# Side-chain edits in a minibinder against EPAC-1

The target was Rap guanine nucleotide exchange factor 1 (EPAC-1) from Caenorhabditis elegans, and the binder was a helical miniprotein of 105 residues.

Target sequence: CGYSVMAGKAEKILEYVLETRIDALGDDISELDVFVEDFILTHDAFMPDNTVCNFLKSYYFRTPYRATRDSITDSCTEEVRCKRRVVQFVYVWCSLLRVNFFLNPVTNSFVEELFCHVIDDRKRLGGMEDILTRIGSIR

Starting binder sequence: DPENWELGKLWRKARQYLGVGQPDRALDVLEEALSIDPDSAYVWYYMGNVYRKKGRLEKAAEHFEEAVELAPDDELYLKFLARVYEELGRKEEAEKLYRRARELN

Co-folded model of the target and the binder:
């Protein structure tokens, strides 16, 4: 009961990070956010790595609904933004966990899977070049 | 690579304790990790984070200082030490470390 409530809160927290904190982070680790840092350093206790990866994959593939016909171009831009947020989160995640990120087969294999998705999406979506560069630098 | 696996397991255990609000148990596990590899800058850095979350800023600085001593050109450790110096009101020292971190890029 209490664990289920924590799990629901954990997904809301991760969604909050992706929606409100991750866009403000730059390429430089010096621009890290204490809220994002605290989540990454402690999340395993209430949101295991595979659960985080599954949520990130779900978020990566979101296709935001169209609000109006005037928003069709915005819908494609928003799709790319979701992908950028996931890749940026993973970049910060591995930067803070260092070798421990790559020694964990769950998170290590997630990076490889994500790289493949970025490659595939680059074939149909413009604006993916910075995302490809970022995921490639993690590998 | 077996030593990295043992340290990784201990780090994961400490991380779980920290996440459930048991920072003293996290520190006990990290002390065990230091007994295996006292020169692990990452373990010192992680302990610094535990002390910072406890509100023990002086202790956090001490542990971040050790991480910087062990890996003096590591941008991450420099910035975490600089930030805790700012929190302690040691702004000149913090700025020197931020400058060093910027110069590494």

The site on the target was mostly helical. It combined hydrophobic residues, including Leu41, Leu96, Leu97 and Leu103, with the acidic Glu37, Asp38, Asp44 and Asp49, and with Arg98 in a loop. The binder faced it with helices 1, 3 and 5.

All structures and binding effects described here were predicted by computation, and none was measured in an experiment. Each trial edited the best design so far, called the reference, and was compared with it.

## Trial 1: Tyr46 to Trp and Phe80 to Arg

Changing Tyr46 to Trp in helix 3 and Phe80 to Arg in helix 5 left predicted affinity about the same. Trp46 kept the packing against the target's Leu41 and added Glu37, but lost tyrosine's hydrogen bond to the Leu41 backbone. Phe80 had rested on the target's Glu37 and Leu96, whereas Arg80 formed a salt bridge with Glu37 and hydrogen bonds to the backbone of Ser30 and Leu32. Gains and losses may have cancelled, and the starting design remained the reference.

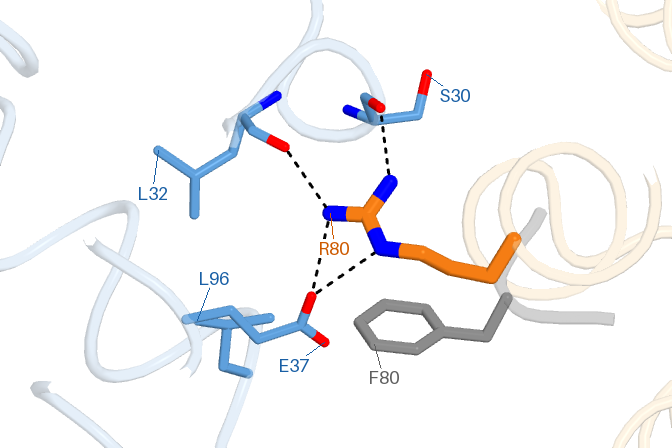
Phe80 to Arg, with the old side chain in gray, the new one in orange and the target's Ser30, Leu32, Glu37 and Leu96 in blue. Each close-up shows one of several predicted models, with close polar atoms joined by dashes; the text follows the consensus of the predictions, so the two can differ.

## Trial 2: Asn4 to Leu and Tyr46 to Phe

With Asn4 changed to Leu and Tyr46 to Phe, the design was predicted to bind better. In helix 1, Asn4 had only grazed the target's Leu103, while leucine settled against both Val99 and Leu103. Phe46, lacking a hydroxyl, gave up the backbone hydrogen bond but stayed against the target's Leu41. Added hydrophobic contact was a plausible cause, although neither edit was tested alone. Both were carried forward.

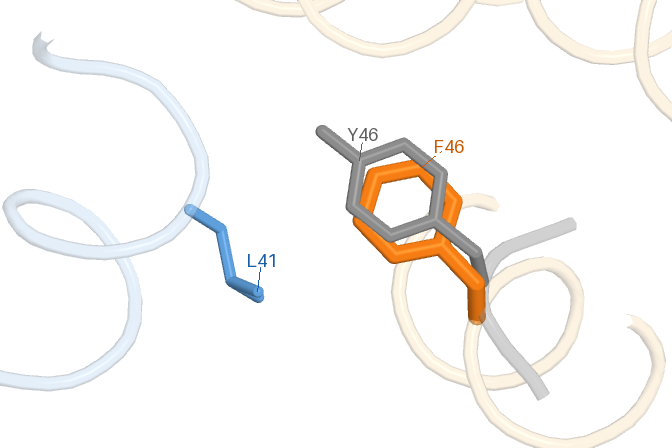
Tyr46 to Phe, shown with the target's Leu41.

## Trial 3: Trp11 to Tyr

The edit Trp11 to Tyr in helix 1 was predicted to be harmless, though no improvement. Tryptophan had covered the target's Leu97 and Asn100, and the smaller ring hardly reached Asn100. Elsewhere, the binder's Arg12 gained salt bridges with the target's Asp44 and Asp49, which may have offset the lost packing. Trp11 was retained.

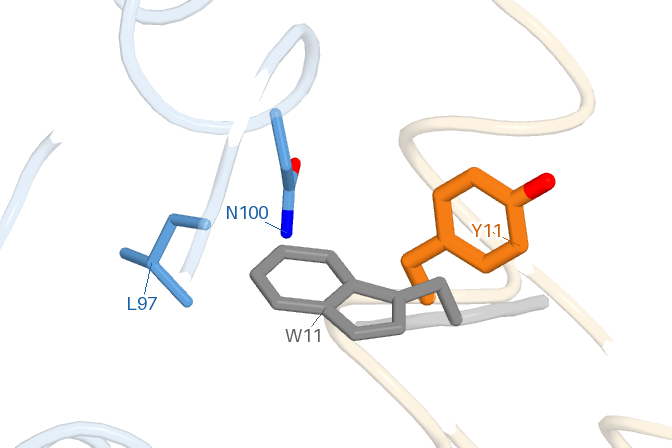
Trp11 to Tyr, shown with the target's Leu97 and Asn100.

## Trial 4: Val20 to Gln

Val20 to Gln, also in helix 1, came out level with the reference in the prediction. Both side chains made only glancing contact with the target's Ala45, so the new amide apparently found no useful partner. The edit was not kept.

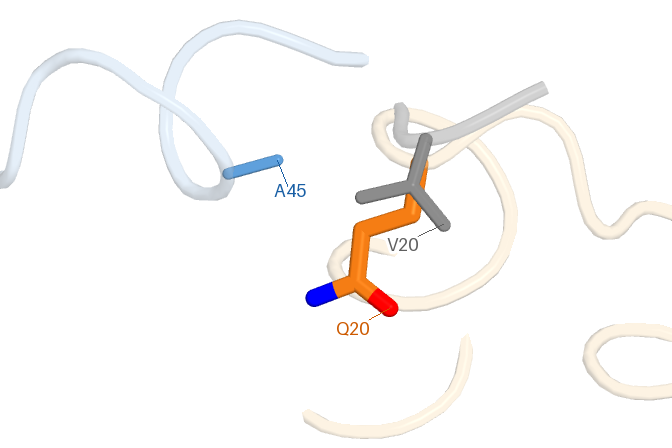
Val20 to Gln, shown with the target's Ala45.

## Trial 5: Val20 to Met

When Val20 was changed to Met, predicted affinity rose slightly. Methionine offered a longer, flexible nonpolar chain, yet it too merely brushed the target's Ala45. The contacts did not explain the gain. Met20 became part of the reference.

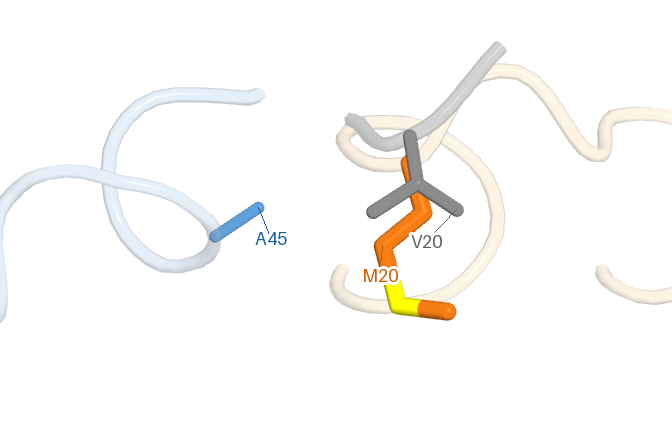
Val20 to Met, shown with the target's Ala45.

## Trial 6: Gly8 to Gln

Changing Gly8 to Gln in helix 1 made no appreciable difference to predicted binding. Glycine, with no side chain, had scarcely met the target's Asn100. Glutamine lay against the target's Asn100 and Leu103 and donated a hydrogen bond to the Asn100 backbone. The cost of removing water from its amide may have balanced these additions, and the reference kept Gly8.

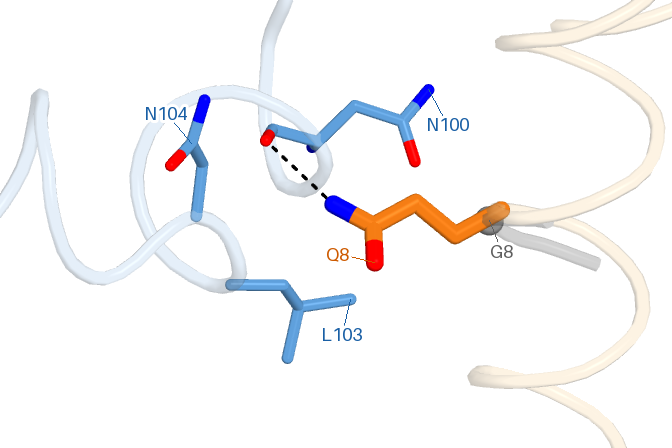
Gly8 to Gln, shown with the target's Asn100, Leu103 and Asn104.

## Trial 7: Gly8 to Leu

Gly8 to Leu was predicted to be very harmful. Leucine also reached the target's Asn100 and Leu103, but its neighbors' contacts changed. Although some new ones formed, the binder's Leu4 lost the target's Val99, Trp11 lost the target's Leu97, and Arg15 lost its hydrogen bond to the target backbone at Ile40. The branched aliphatic side chain may have fitted only by unsettling helix 1. The edit was discarded.

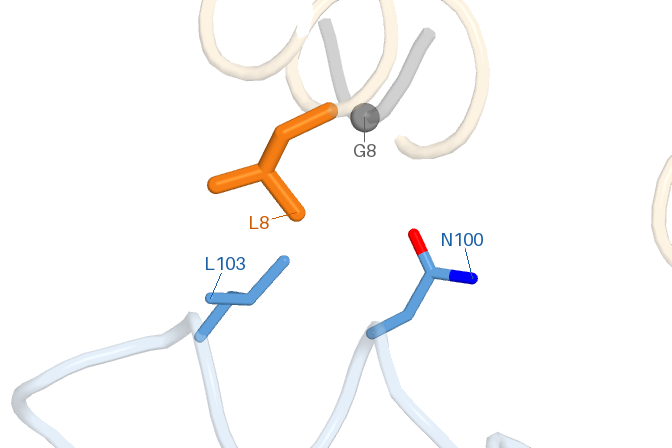
Gly8 to Leu, shown with the target's Asn100 and Leu103.

## Trial 8: Leu18 to Ala

The design carrying Leu18 to Ala in helix 1 was predicted to bind far worse. Leucine had packed against the target's Thr42, which alanine's methyl group could hardly reach. Along the same helix, Leu4 and Arg15 lost packing against the target's Val99 and Leu41, respectively, and Gln16 lost a hydrogen bond to the target backbone at Asp44. Helix 3 gained some contacts, but the losses suggested that leucine's bulk helped seat helix 1. Leu18 stayed.

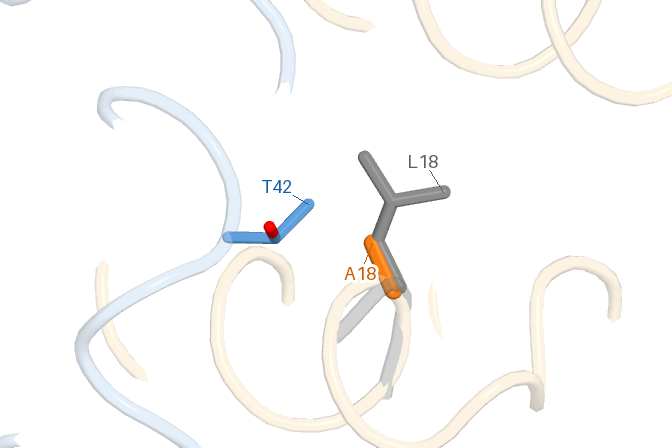
Leu18 to Ala, shown with the target's Thr42.

## Trial 9: Gly8 to Tyr

With the edit Gly8 to Tyr, the modelled interface improved. Where glycine had offered almost nothing, tyrosine spread across the target's Asn100, Leu103 and Asn104. The binder's Arg15 also gained a salt bridge with the target's Asp49, and its Tyr45 a hydrogen bond to the target backbone at Leu96. Since neither glutamine nor leucine had helped, shape probably mattered more than simply filling space, with a flat ring suiting this partly polar surface. Tyr8 was carried forward.

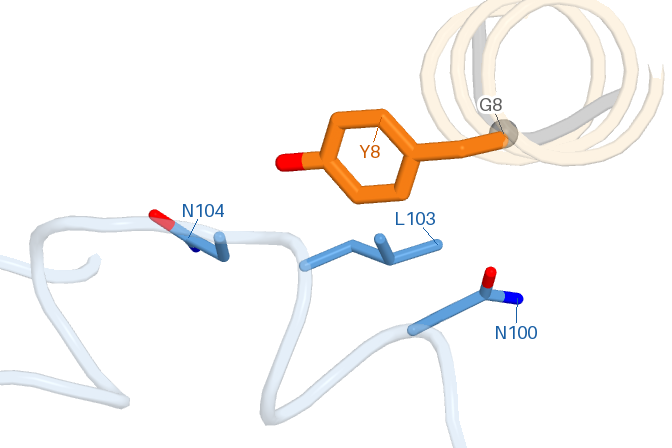
Gly8 to Tyr, shown with the target's Asn100, Leu103 and Asn104.

## Trial 10: Tyr45 to Gly

Changing Tyr45 to Gly in helix 3 made predicted affinity fall slightly. The hydrogen bond to the target backbone at Leu96 disappeared, and glycine made no lasting contact in its place. The binder's nearby Tyr42 also lost its hydrogen bond to the target's Leu96 and its packing against Leu97. The reference was unchanged.

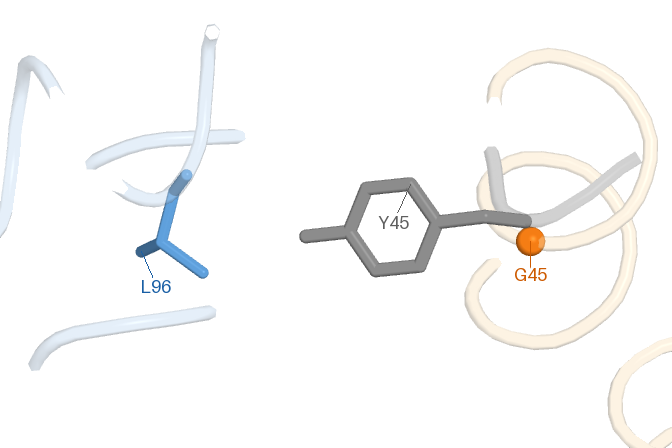
Tyr45 to Gly, shown with the target's Leu96.

## Trial 11: Tyr45 to Val

Tyr45 to Val was predicted to be harmless. Like glycine, valine lost the bond to the target's Leu96, and the binder's Tyr42 lost the same contacts as before, so those losses alone could not explain the previous result. This time Tyr42 found the target's Val99 and Asn100. That compensation, or a less flexible backbone than glycine's, may have made the difference. With no predicted gain, the edit was not adopted.

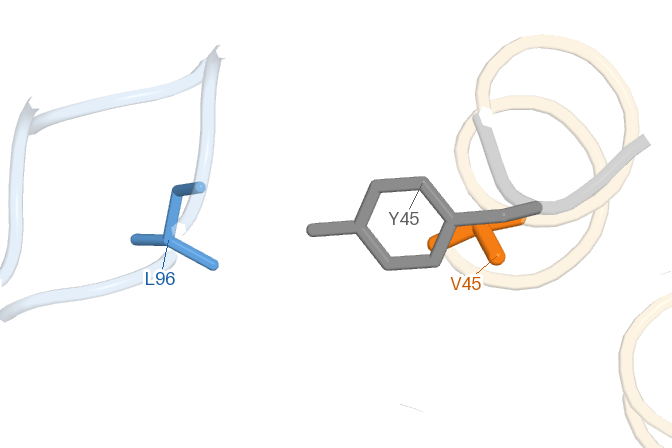
Tyr45 to Val, shown with the target's Leu96.

## Trial 12: Glu75 to Thr

After Glu75 was changed to Thr in helix 5, predicted affinity held roughly steady. Neither side chain engaged the target consistently, which probably explained why removing the charge mattered little. Glu75 remained in the reference.

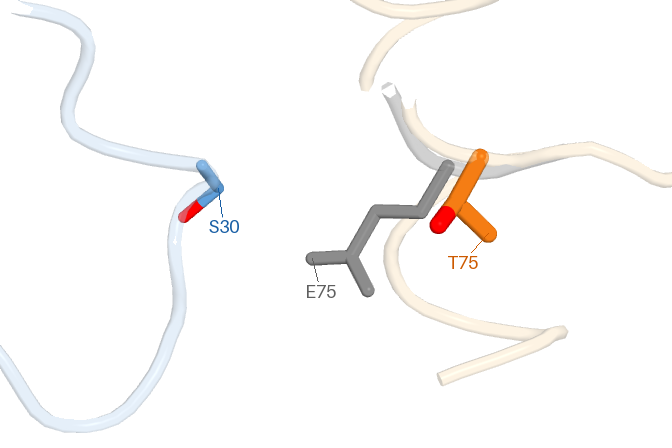
Glu75 to Thr, shown with the target's Ser30.

## Trial 13: Tyr45 to Trp

Tyr45 to Trp came out slightly ahead in the prediction. Tyrosine's hydrogen bond to the target backbone gave way to packing against the target's Leu41 and Leu96. The broad indole ring plausibly suited these nonpolar side chains, which neither glycine nor valine had engaged from this position. Trp45 was kept.

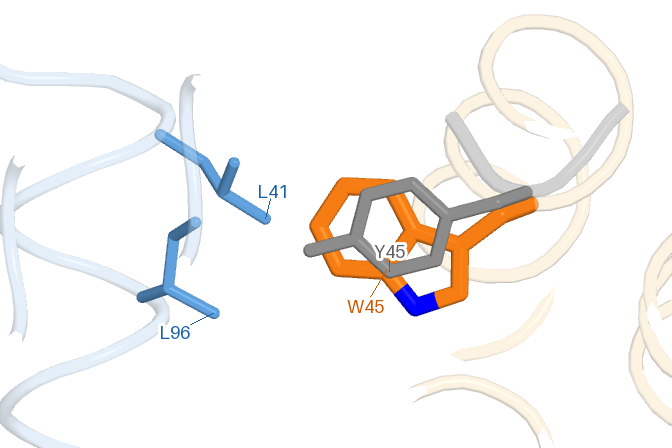
Tyr45 to Trp, shown with the target's Leu41 and Leu96.

## Trial 14: Trp11 to Gln

The design with Trp11 changed to Gln was predicted to bind about as well as the reference. Packing against the target's Leu97 and Asn100 was replaced by a hydrogen bond to Asn100. The binder's Arg12 lost its salt bridges with the target's Asp44 and Asp49, while the binder's Arg15 gained one with Asp44. The new polar contacts may have made up for the losses. Trp11 was retained.

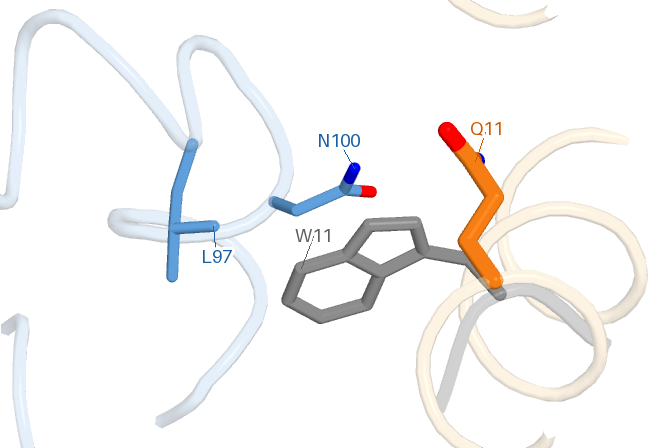
Trp11 to Gln, shown with the target's Leu97 and Asn100.

## The resulting design

The best design overall came from trial 13 and combined Asn4 to Leu, Gly8 to Tyr, Val20 to Met, Tyr45 to Trp and Tyr46 to Phe. It was predicted to bind far better than the start, and its interface was modelled with confidence.

Final binder sequence: DPELWELYKLWRKARQYLGMGQPDRALDVLEEALSIDPDSAYVWWFMGNVYRKKGRLEKAAEHFEEAVELAPDDELYLKFLARVYEELGRKEEAEKLYRRARELN

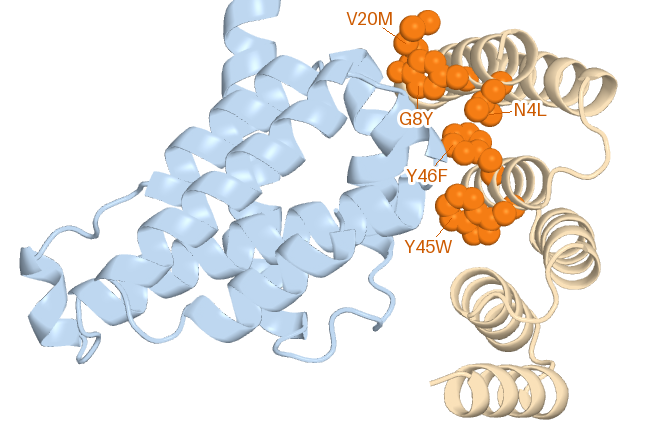
The whole final complex, with the target in pale blue, the binder in pale orange and the side chains that differ from the start as orange spheres.

## What this target wants from a binder

On helix 1, the predictions favored tyrosine at position 8, lying across the target's Asn100, Leu103 and Asn104, and leucine at position 18, against the target's Thr42. On helix 3, they slightly favored tryptophan at position 45, spanning the target's Leu41 and Leu96. The binder's nonpolar Leu4 and Phe46 were favored as a pair, and Met20 brought a small, unexplained gain.

Complementary charges surrounded this packing in the model. The binder's Arg12 paired with the target's Asp44 and Asp49, Arg52 and Lys53 with the target's Asp38, Arg83 with the target's Glu37, and Asp74 with the target's Arg98. The binder's Arg15, Gln16, Tyr42 and Lys79 supplied hydrogen bonds. None of these positions was edited, so their individual worth remained untested.

The predictions argued strongly against leucine at position 8 and alanine at position 18, and mildly against glycine at position 45, while positions 11 and 75 tolerated the replacements tried. Overall, they favored well-fitting aromatic and aliphatic side chains over the target's leucines, bordered by positive charges facing its acidic residues.